The target was a nucleotidyltransferase domain-containing protein from the DPANN group.

Target sequence: MGKKITGHVKKFAADVRKQFGAEKVILFGSRARGDNLKDSDFDMIIVSRAFKTIPYTQRMSKILPLWKSRYDLEALCYTPEEFEEMKRKKYSVIEQAIKEGVAA

Starting minibinder sequence: MSKMKKQIVIINQLSQLGARLYYKAKNKKRRRKRIKRRMKPYLKRLEDKEVREKIKKLFDKVAKTNSEEAYEELSKFLEELLEKFRQ

Predicted structure:
């Protein structure tokens, strides 16, 4: 179910790793579970040290040009330190990603 | 403390919607409408009425003009809010 990543997602993850040195690109939500509706968004977490010098509100804008799909992307972009802190504080979106996430 | 973390999450979600509005919804009326619809619940969860109204106006300006200047204005305001909540 969640072990097969579509080609456009693989390409996006590869581009994000290449351009931003991403340590994690995690697909989660209905697309990872496989119970998505036809037009469901893609939900992702991207973890990279490169985001440390980029204000949070600008991180999505830096990665969106790499997303070539016709579907909407909701990408949560964190530094490793931010990601670990949100895990420690048990933010629900992070717990969901840990439970059902698939490395892209 | 938990309340402040919820406000930070809300602002982060609004910044993502702003980026989608600017980068992926130019000339796409249906996508702009969907983004505006998704924005409303997040605005309601912001406690400050003046902040809500300013964010709404900034989103409307991005949607109307599709200009980099409008988007940077929105992005800058959201970042200033994040810094306020982190203190």
């Amino acid at each position: 179910m969640g072990k097969k990543i579509t080609g456009h997602v693989k390409k996006f993850a590869a581009d994000v790793r290449k351009q931003f040195g991403a340590e994690k690109v995690i697909l989660f939500g209905s697309r990872a579970r496989g119970d998505n509706l036809k037009d469901s968004d893609f939900d992702m977490i991207i973890v990279s040290r490169a985001f440390k010098t980029i204000p949070y509100t600008q991180r999505m804008s830096k990665i969106l040009p790499l997303w070539k799909s016709r579907y909407d992307l909701e990408a949560l972009c964190y530094t490793p330190e931010e990601f670990e802190e949100m895990k420690r504080k048990k933010y629900s979106v992070i717990e969901q990603a840990i439970k059902e996430g698939v490395a892209a | 403390m938990s309340k402040m973390k919820k406000q930070i999450v809300i602002i982060n979600q609004l910044s993502q919607l702003g980026a989608r509005l600017y980068y992926k919804a130019k000339n796409k009326k249906r996508r702009r409408k969907r983004i505006k619809r998704r924005m409303k619940p997040y605005l309601k969860r912001l406690e400050d009425k003046e902040v809500r109204e300013k964010i709404k106006k900034l989103f409307d300006k991005v949607a109307k003009t599709n200009s980099e200047e409008a988007y940077e204005e929105l992005s800058k305001f959201l970042e200033e809010l994040l810094e306020k909540f982190r203190q």

All structures and binding outcomes described here were computed predictions, not measurements.

The first design made two changes to the starting binder, R34Q in helix 2 and E79D in helix 4. Once both were in the sequence, predicted affinity was lower. Neither binder could be placed on the target with confidence, so contacts offered no explanation. The starting sequence remained the incumbent, the best so far and the basis for the next design.

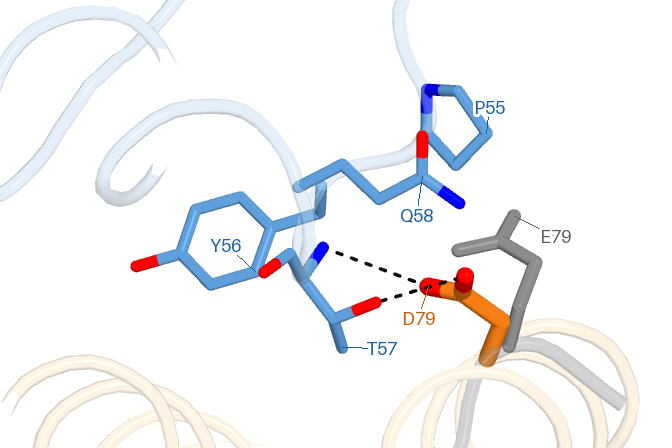
Binder change E79D, with the old side chain in gray, the new one in orange, and target P55, Y56, T57 and Q58 in blue. Here and below, any dashes link polar atoms that lie close in one sampled model; only those that persist from model to model count as bonds in the text.

If E79Y were made instead, the prediction ran, binding would probably be compromised. This put an aromatic ring in place of the helix 4 carboxylate, but there was still no reliable binding mode to interpret, and the change was dropped.

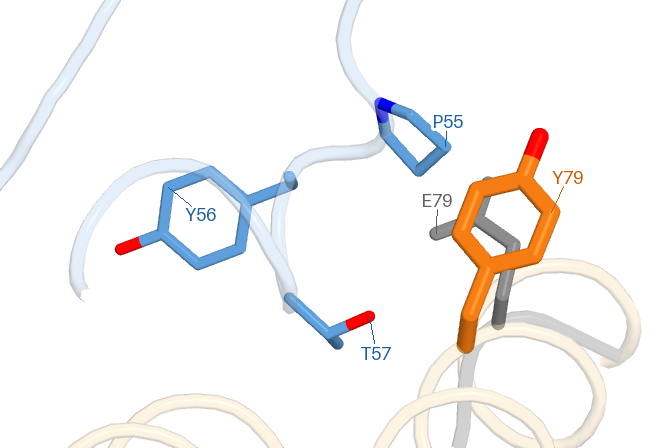
Binder change E79Y, with target P55, Y56 and T57.

The K24V change, in helix 1, seemed to do little to predicted binding. Trading a long, charged side chain for a short, branched one left the binder's placement uncertain, and the lysine stayed.

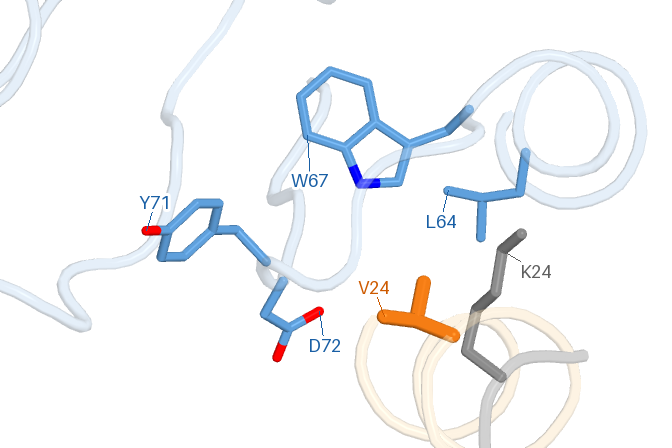
Binder change K24V, with target residues L64, W67, Y71 and D72.

With Y23H, one position earlier, the binder was predicted to grip the target far better. A defined complex emerged, in which the histidine lay against target S61, L64 and P65 and hydrogen-bonded to both the side chain and backbone of S61. The tyrosine may have been too bulky to let helix 1 settle against this helical stretch of the target. This design became the incumbent.

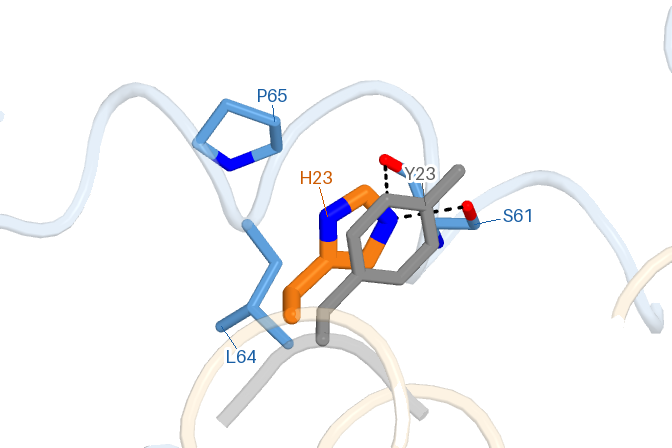
Binder change Y23H, with target S61, L64 and P65.

The H23V mutant was expected to bind far more avidly than that incumbent. Valine gave up the histidine's hydrogen bonds but still nestled against target S61, L64 and P65, suggesting that a compact, nonpolar shape suited the leucine and proline better than a polar ring did. Elsewhere, binder S75 leaned against target T57 and switched a hydrogen bond from T57 to Q58, while binder R31 lost one to the backbone of target R70. V23 was carried forward.

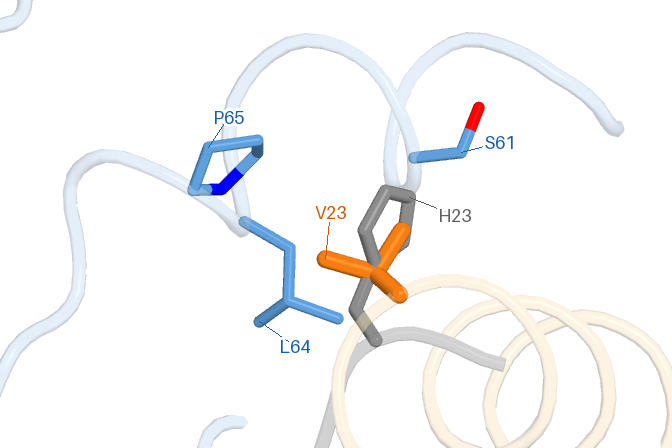
Binder change H23V, with target S61, L64 and P65.

Next came R38K, in helix 2, which tended to leave predicted binding alone. The arginine had formed salt bridges with D41 and D72, both in target loops, whereas the lysine reached only D72. A positive charge near this acidic pair was apparently enough. With nothing gained, the incumbent kept R38.

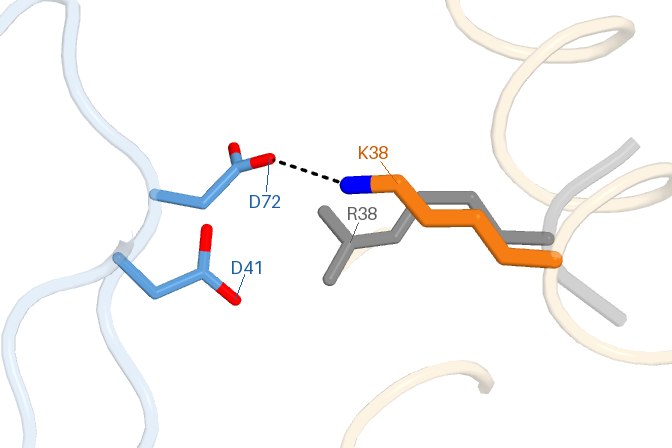
Binder change R38K, with target D41 and D72.

Once Y22L and R38H were both in the sequence, predicted affinity was far lower. Neither tyrosine nor leucine at binder position 22 touched the target consistently. Histidine at 38, shorter than arginine and mostly neutral, lost the salt bridges to target D41 and D72. That loss was a plausible cause, though an indirect effect of Y22L could not be excluded. Both changes were discarded.

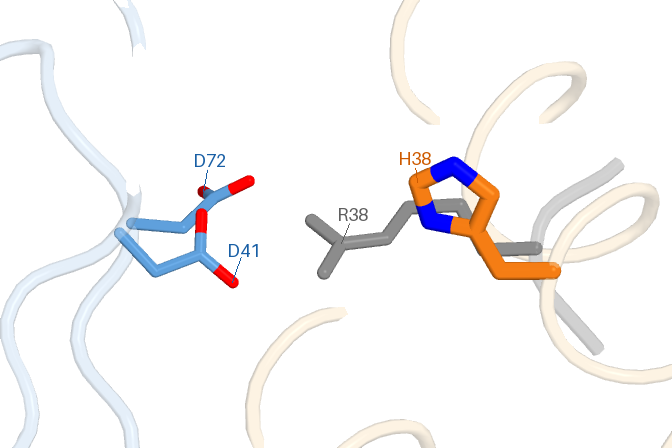
Binder change R38H, with target D41 and D72.

If L78F were made in helix 4, modelled binding would probably suffer. The leucine had only grazed target T57, and the phenylalanine pressed against it. Binder S75 exchanged its packing against T57 for a hydrogen bond, and binder L82 came away from target Y56. The ring may have disturbed the seating of helix 4, and the incumbent kept its leucine.

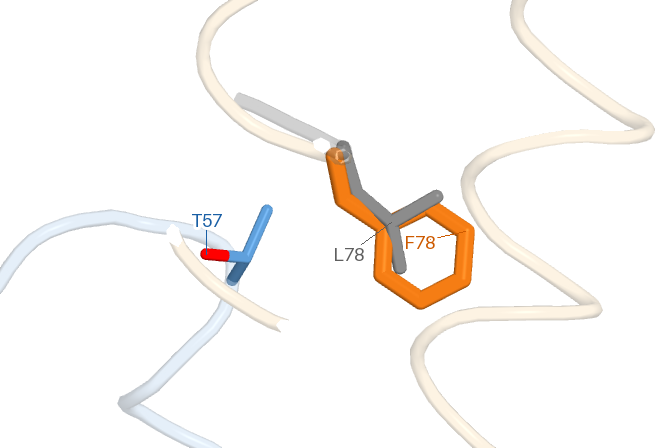
Binder change L78F, with target T57.

The L78I change seemed to hurt predicted binding as well. Isoleucine also made fuller contact with target T57, binder S75 made the same exchange, and binder S15 lost its hydrogen bond to the T57 backbone. Since isoleucine is no larger than leucine, shape was a likelier explanation than bulk for the two results at this position. L78 stayed.

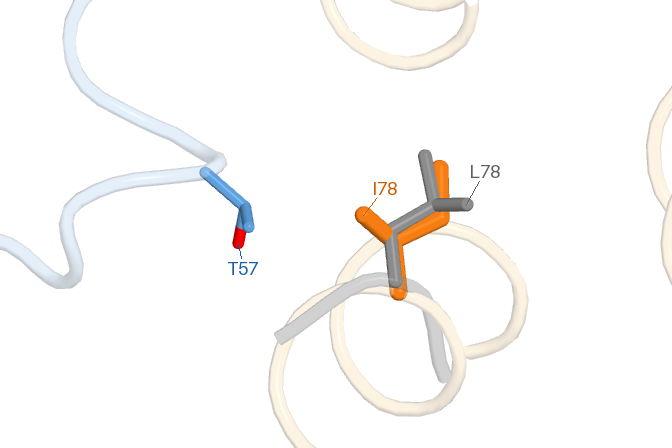
Binder change L78I, with target T57.

With A19L and E79H together, the binder's computed grip on the target was far worse, and its placement became uncertain again. In the incumbent, A19 had sat against target M60 and S61, while E79 had rested on target T57 and hydrogen-bonded to its side chain and backbone. Leucine may have overfilled a tight space, or histidine may have failed to replace the carboxylate's bonds. The design could not separate these possibilities and was set aside.

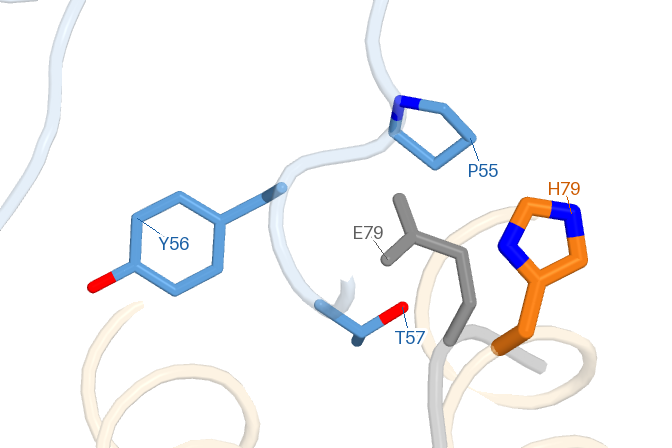
Binder change E79H, with target P55, Y56 and T57.

The double mutant carrying K24G and L82A was expected to bind far less avidly than the incumbent. Binder K24 had lain along target L64 and hydrogen-bonded to the backbones of L64 and W67, whereas glycine only brushed L64. At binder position 82, alanine gave up the leucine's contact with target Y56 and just skimmed T57. Binder R20 and R31 gained contacts, but binder S15, Q16 and Y71 lost some. Both changes removed nonpolar surface, and glycine also tends to destabilize helices, so either could have been responsible. Neither was kept.

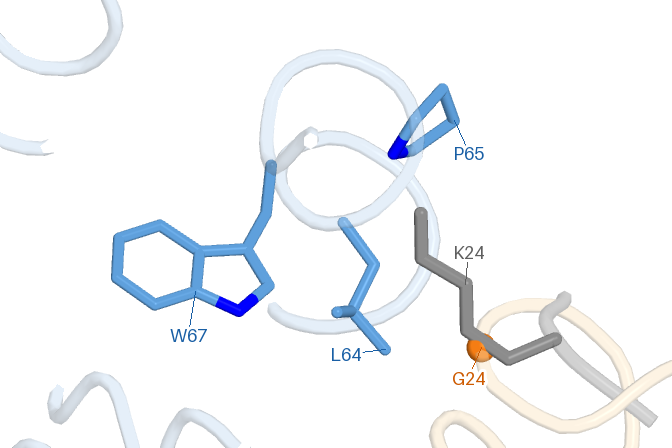
Binder change K24G, with target L64, P65 and W67.

Then came S75D paired with L78F, which tended to worsen predicted binding greatly and left no dependable docking arrangement. Binder S75 had fitted against target T57, hydrogen-bonding to it through the binder's backbone, and had also bonded to target Q58. A charged aspartate may have been hard to accommodate there. L78F alone had done less damage, so S75D probably added to it, at least in this pairing. The incumbent stood.

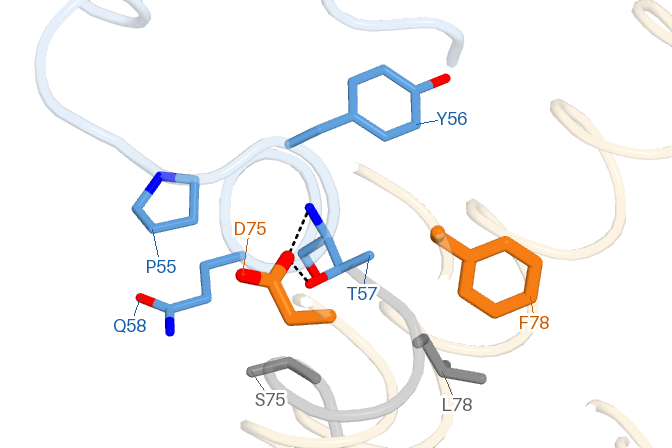
Binder changes S75D and L78F, with target P55, Y56, T57 and Q58.

Once V23L was in the sequence, computed affinity fell sharply. Leucine still met target S61 and L64 but no longer P65. Hydrogen bonds from binder Q13, K24 and S75 to target E74, L64 and Q58, respectively, disappeared, and new contacts from binder K5 to target K89 and Y91 did not compensate. Alongside the tyrosine and histidine results, this suggested that the site needed compactness and that hydrophobicity alone was insufficient. Valine stayed.

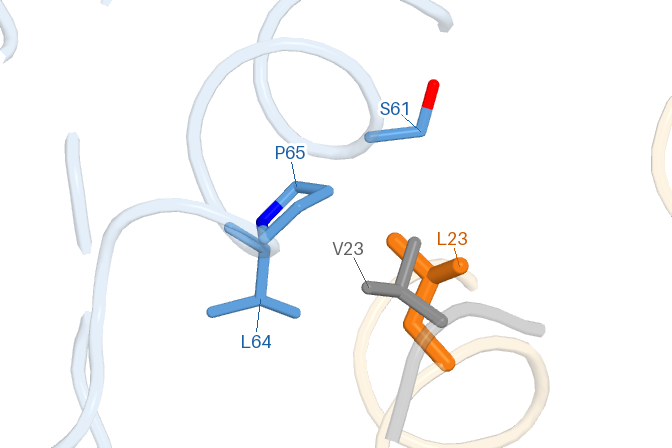
Binder change V23L, with target S61, L64 and P65.

If Y71F were made in the binder's helix 4, predicted binding would probably be about the same. Removing the hydroxyl cost a hydrogen bond to the backbone of target T57, but the ring still rested on target S61. The hydroxyl thus looked dispensable, as did other contacts that lapsed, including binder R31 with target D72 and binder L82 with target Y56. The incumbent was retained.

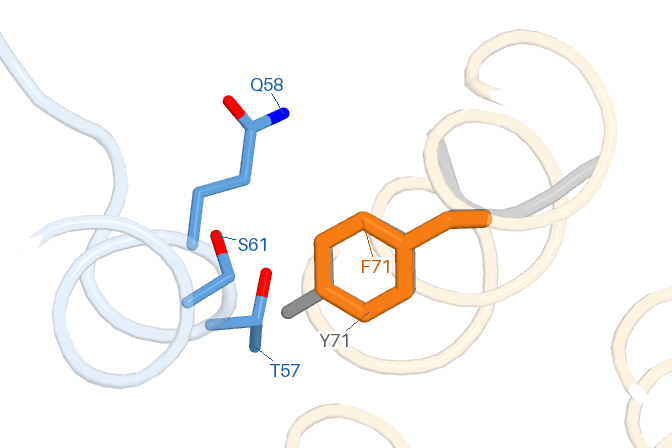
Binder change Y71F, with target T57, Q58 and S61.

The R38K and E72W changes together seemed to do next to nothing to modelled binding. This time the lysine bridged both target D41 and D72, supporting the idea that charge was what counted there. At binder position 72, tryptophan, like glutamate before it, scarcely reached target Q58, so its large ring added little interface. Neither change was adopted.

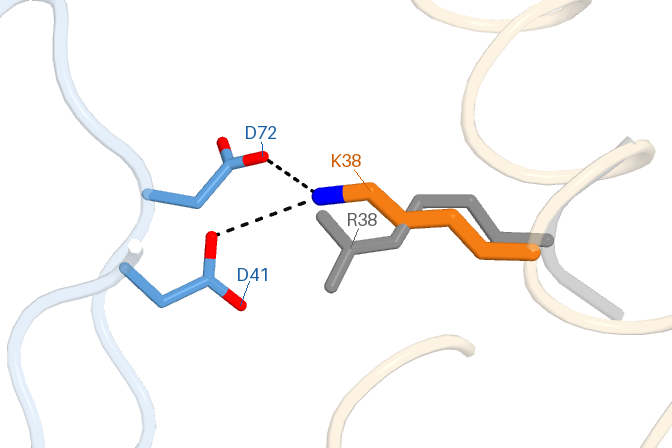
Binder change R38K, with target D41 and D72.

With Q13N, in helix 1, the binder was predicted to hold the target about as well as before. Glutamine had hydrogen-bonded to E74 on a target strand, and the shorter asparagine made only glancing contact with it. That neutral hydrogen bond apparently contributed little, and the incumbent was unchanged.

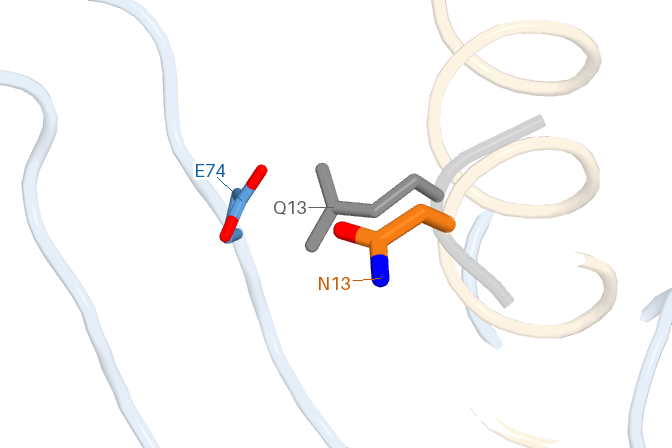
Binder change Q13N, with target E74.

The S15A mutant was expected to bind much as the incumbent did. Alanine stayed against target T57 but could not make the serine's hydrogen bond to its backbone. Binder Y71 picked up a hydrogen bond to target S61, while binder L82 left target Y56. Position 15 appeared not to need a polar side chain, though alanine was not carried forward.

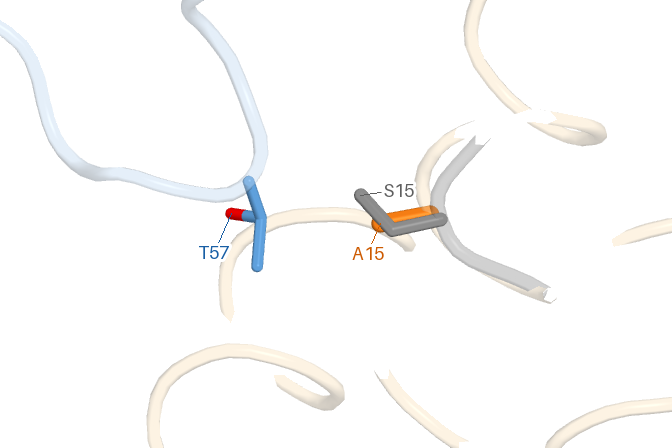
Binder change S15A, with target T57.

The next design combined Q13K and S15I, which tended to improve predicted binding. Lysine turned the hydrogen bond with target E74 into a salt bridge. Isoleucine gave up the serine's hydrogen bond but covered target Y56 as well as T57. Binder N12 gained a hydrogen bond to Y56 and binder R20 a salt bridge to E74, while binder R31 and S75 lost contacts. Better charge pairing and more buried nonpolar surface were both plausible reasons, but neither change was tested alone. The pair was carried into a new incumbent.

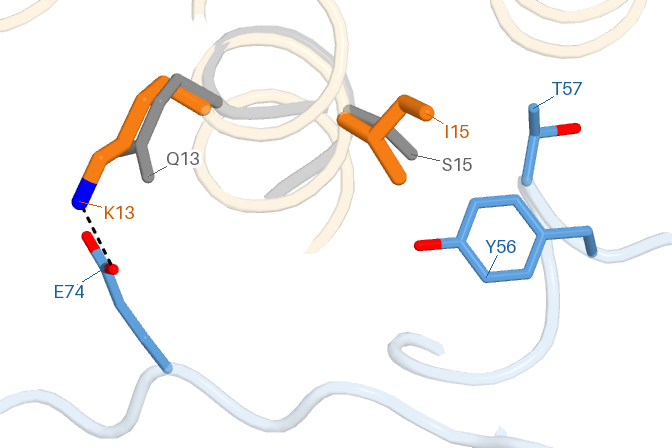
Binder changes S15I and Q13K, with target Y56, T57 and E74.

Once Y22Q was in that sequence, predicted affinity was lower. The tyrosine had only brushed target S61, glutamine made no lasting contact, and binder R20 lost its salt bridge to target E74. So slight a direct contact hardly explained the result, and the ring may instead have helped to hold helix 1 in position. The tyrosine stayed.

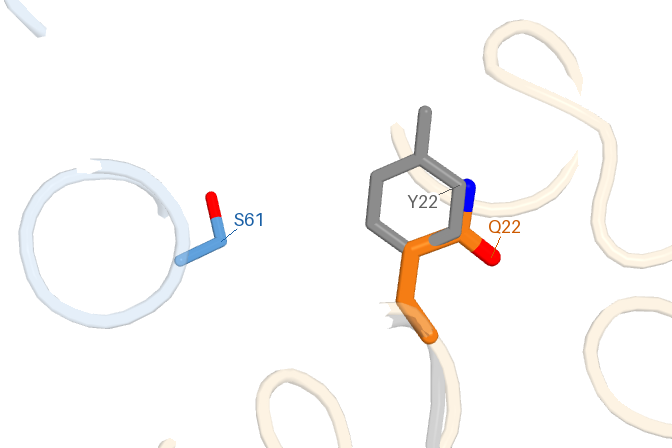
Binder change Y22Q, with target S61.

The best design overall therefore carried Q13K, S15I and Y23V, the last reached by way of histidine. It was predicted to bind far better than the starting binder, with a confidently modelled interface.

Final sequence: MSKMKKQIVIINKLIQLGARLYVKAKNKKRRRKRIKRRMKPYLKRLEDKEVREKIKKLFDKVAKTNSEEAYEELSKFLEELLEKFRQ

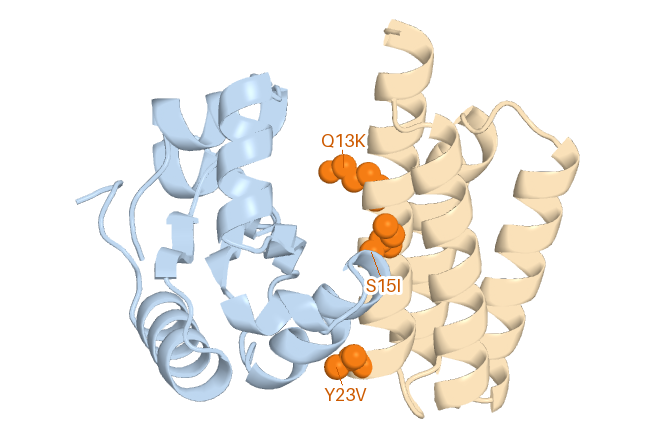
The whole final complex, with the target in pale blue, the binder in pale orange, and the side chains changed by Q13K, S15I and Y23V as orange spheres.

Taken together, the predictions favored a binder whose helix 1 fitted closely against the target's helical surface from Y56 to P65. The clearest preference was for a compact, nonpolar valine at binder position 23, against target S61, L64 and P65. Along the same helix, the best design had a small A19 against target M60 and S61, a hydrophobic I15 over target Y56 and T57, and a long K24 reaching across target L64 to the W67 backbone. The binder's polar N12 and Q16 added hydrogen bonds to target Y56 and the A75 backbone, though neither was varied.

Opposite the target's acidic D41, D72 and E74, the predictions favored positive charge, supplied by binder K13, R20 and R38, with lysine serving about equally at 38. On helix 4, they favored keeping S75 and L78, accepted either tyrosine or phenylalanine at 71, and left L82 against target Y56. The single changes to avoid were a larger residue at binder position 23, phenylalanine or isoleucine at 78, glutamine at 22 and, in the starting sequence, tyrosine at 79. With less certainty, because each came paired with another change, the predictions also argued against enlarging A19, stripping the side chains from K24 or L82, placing an acid at 75, or giving up the positive charge at 38.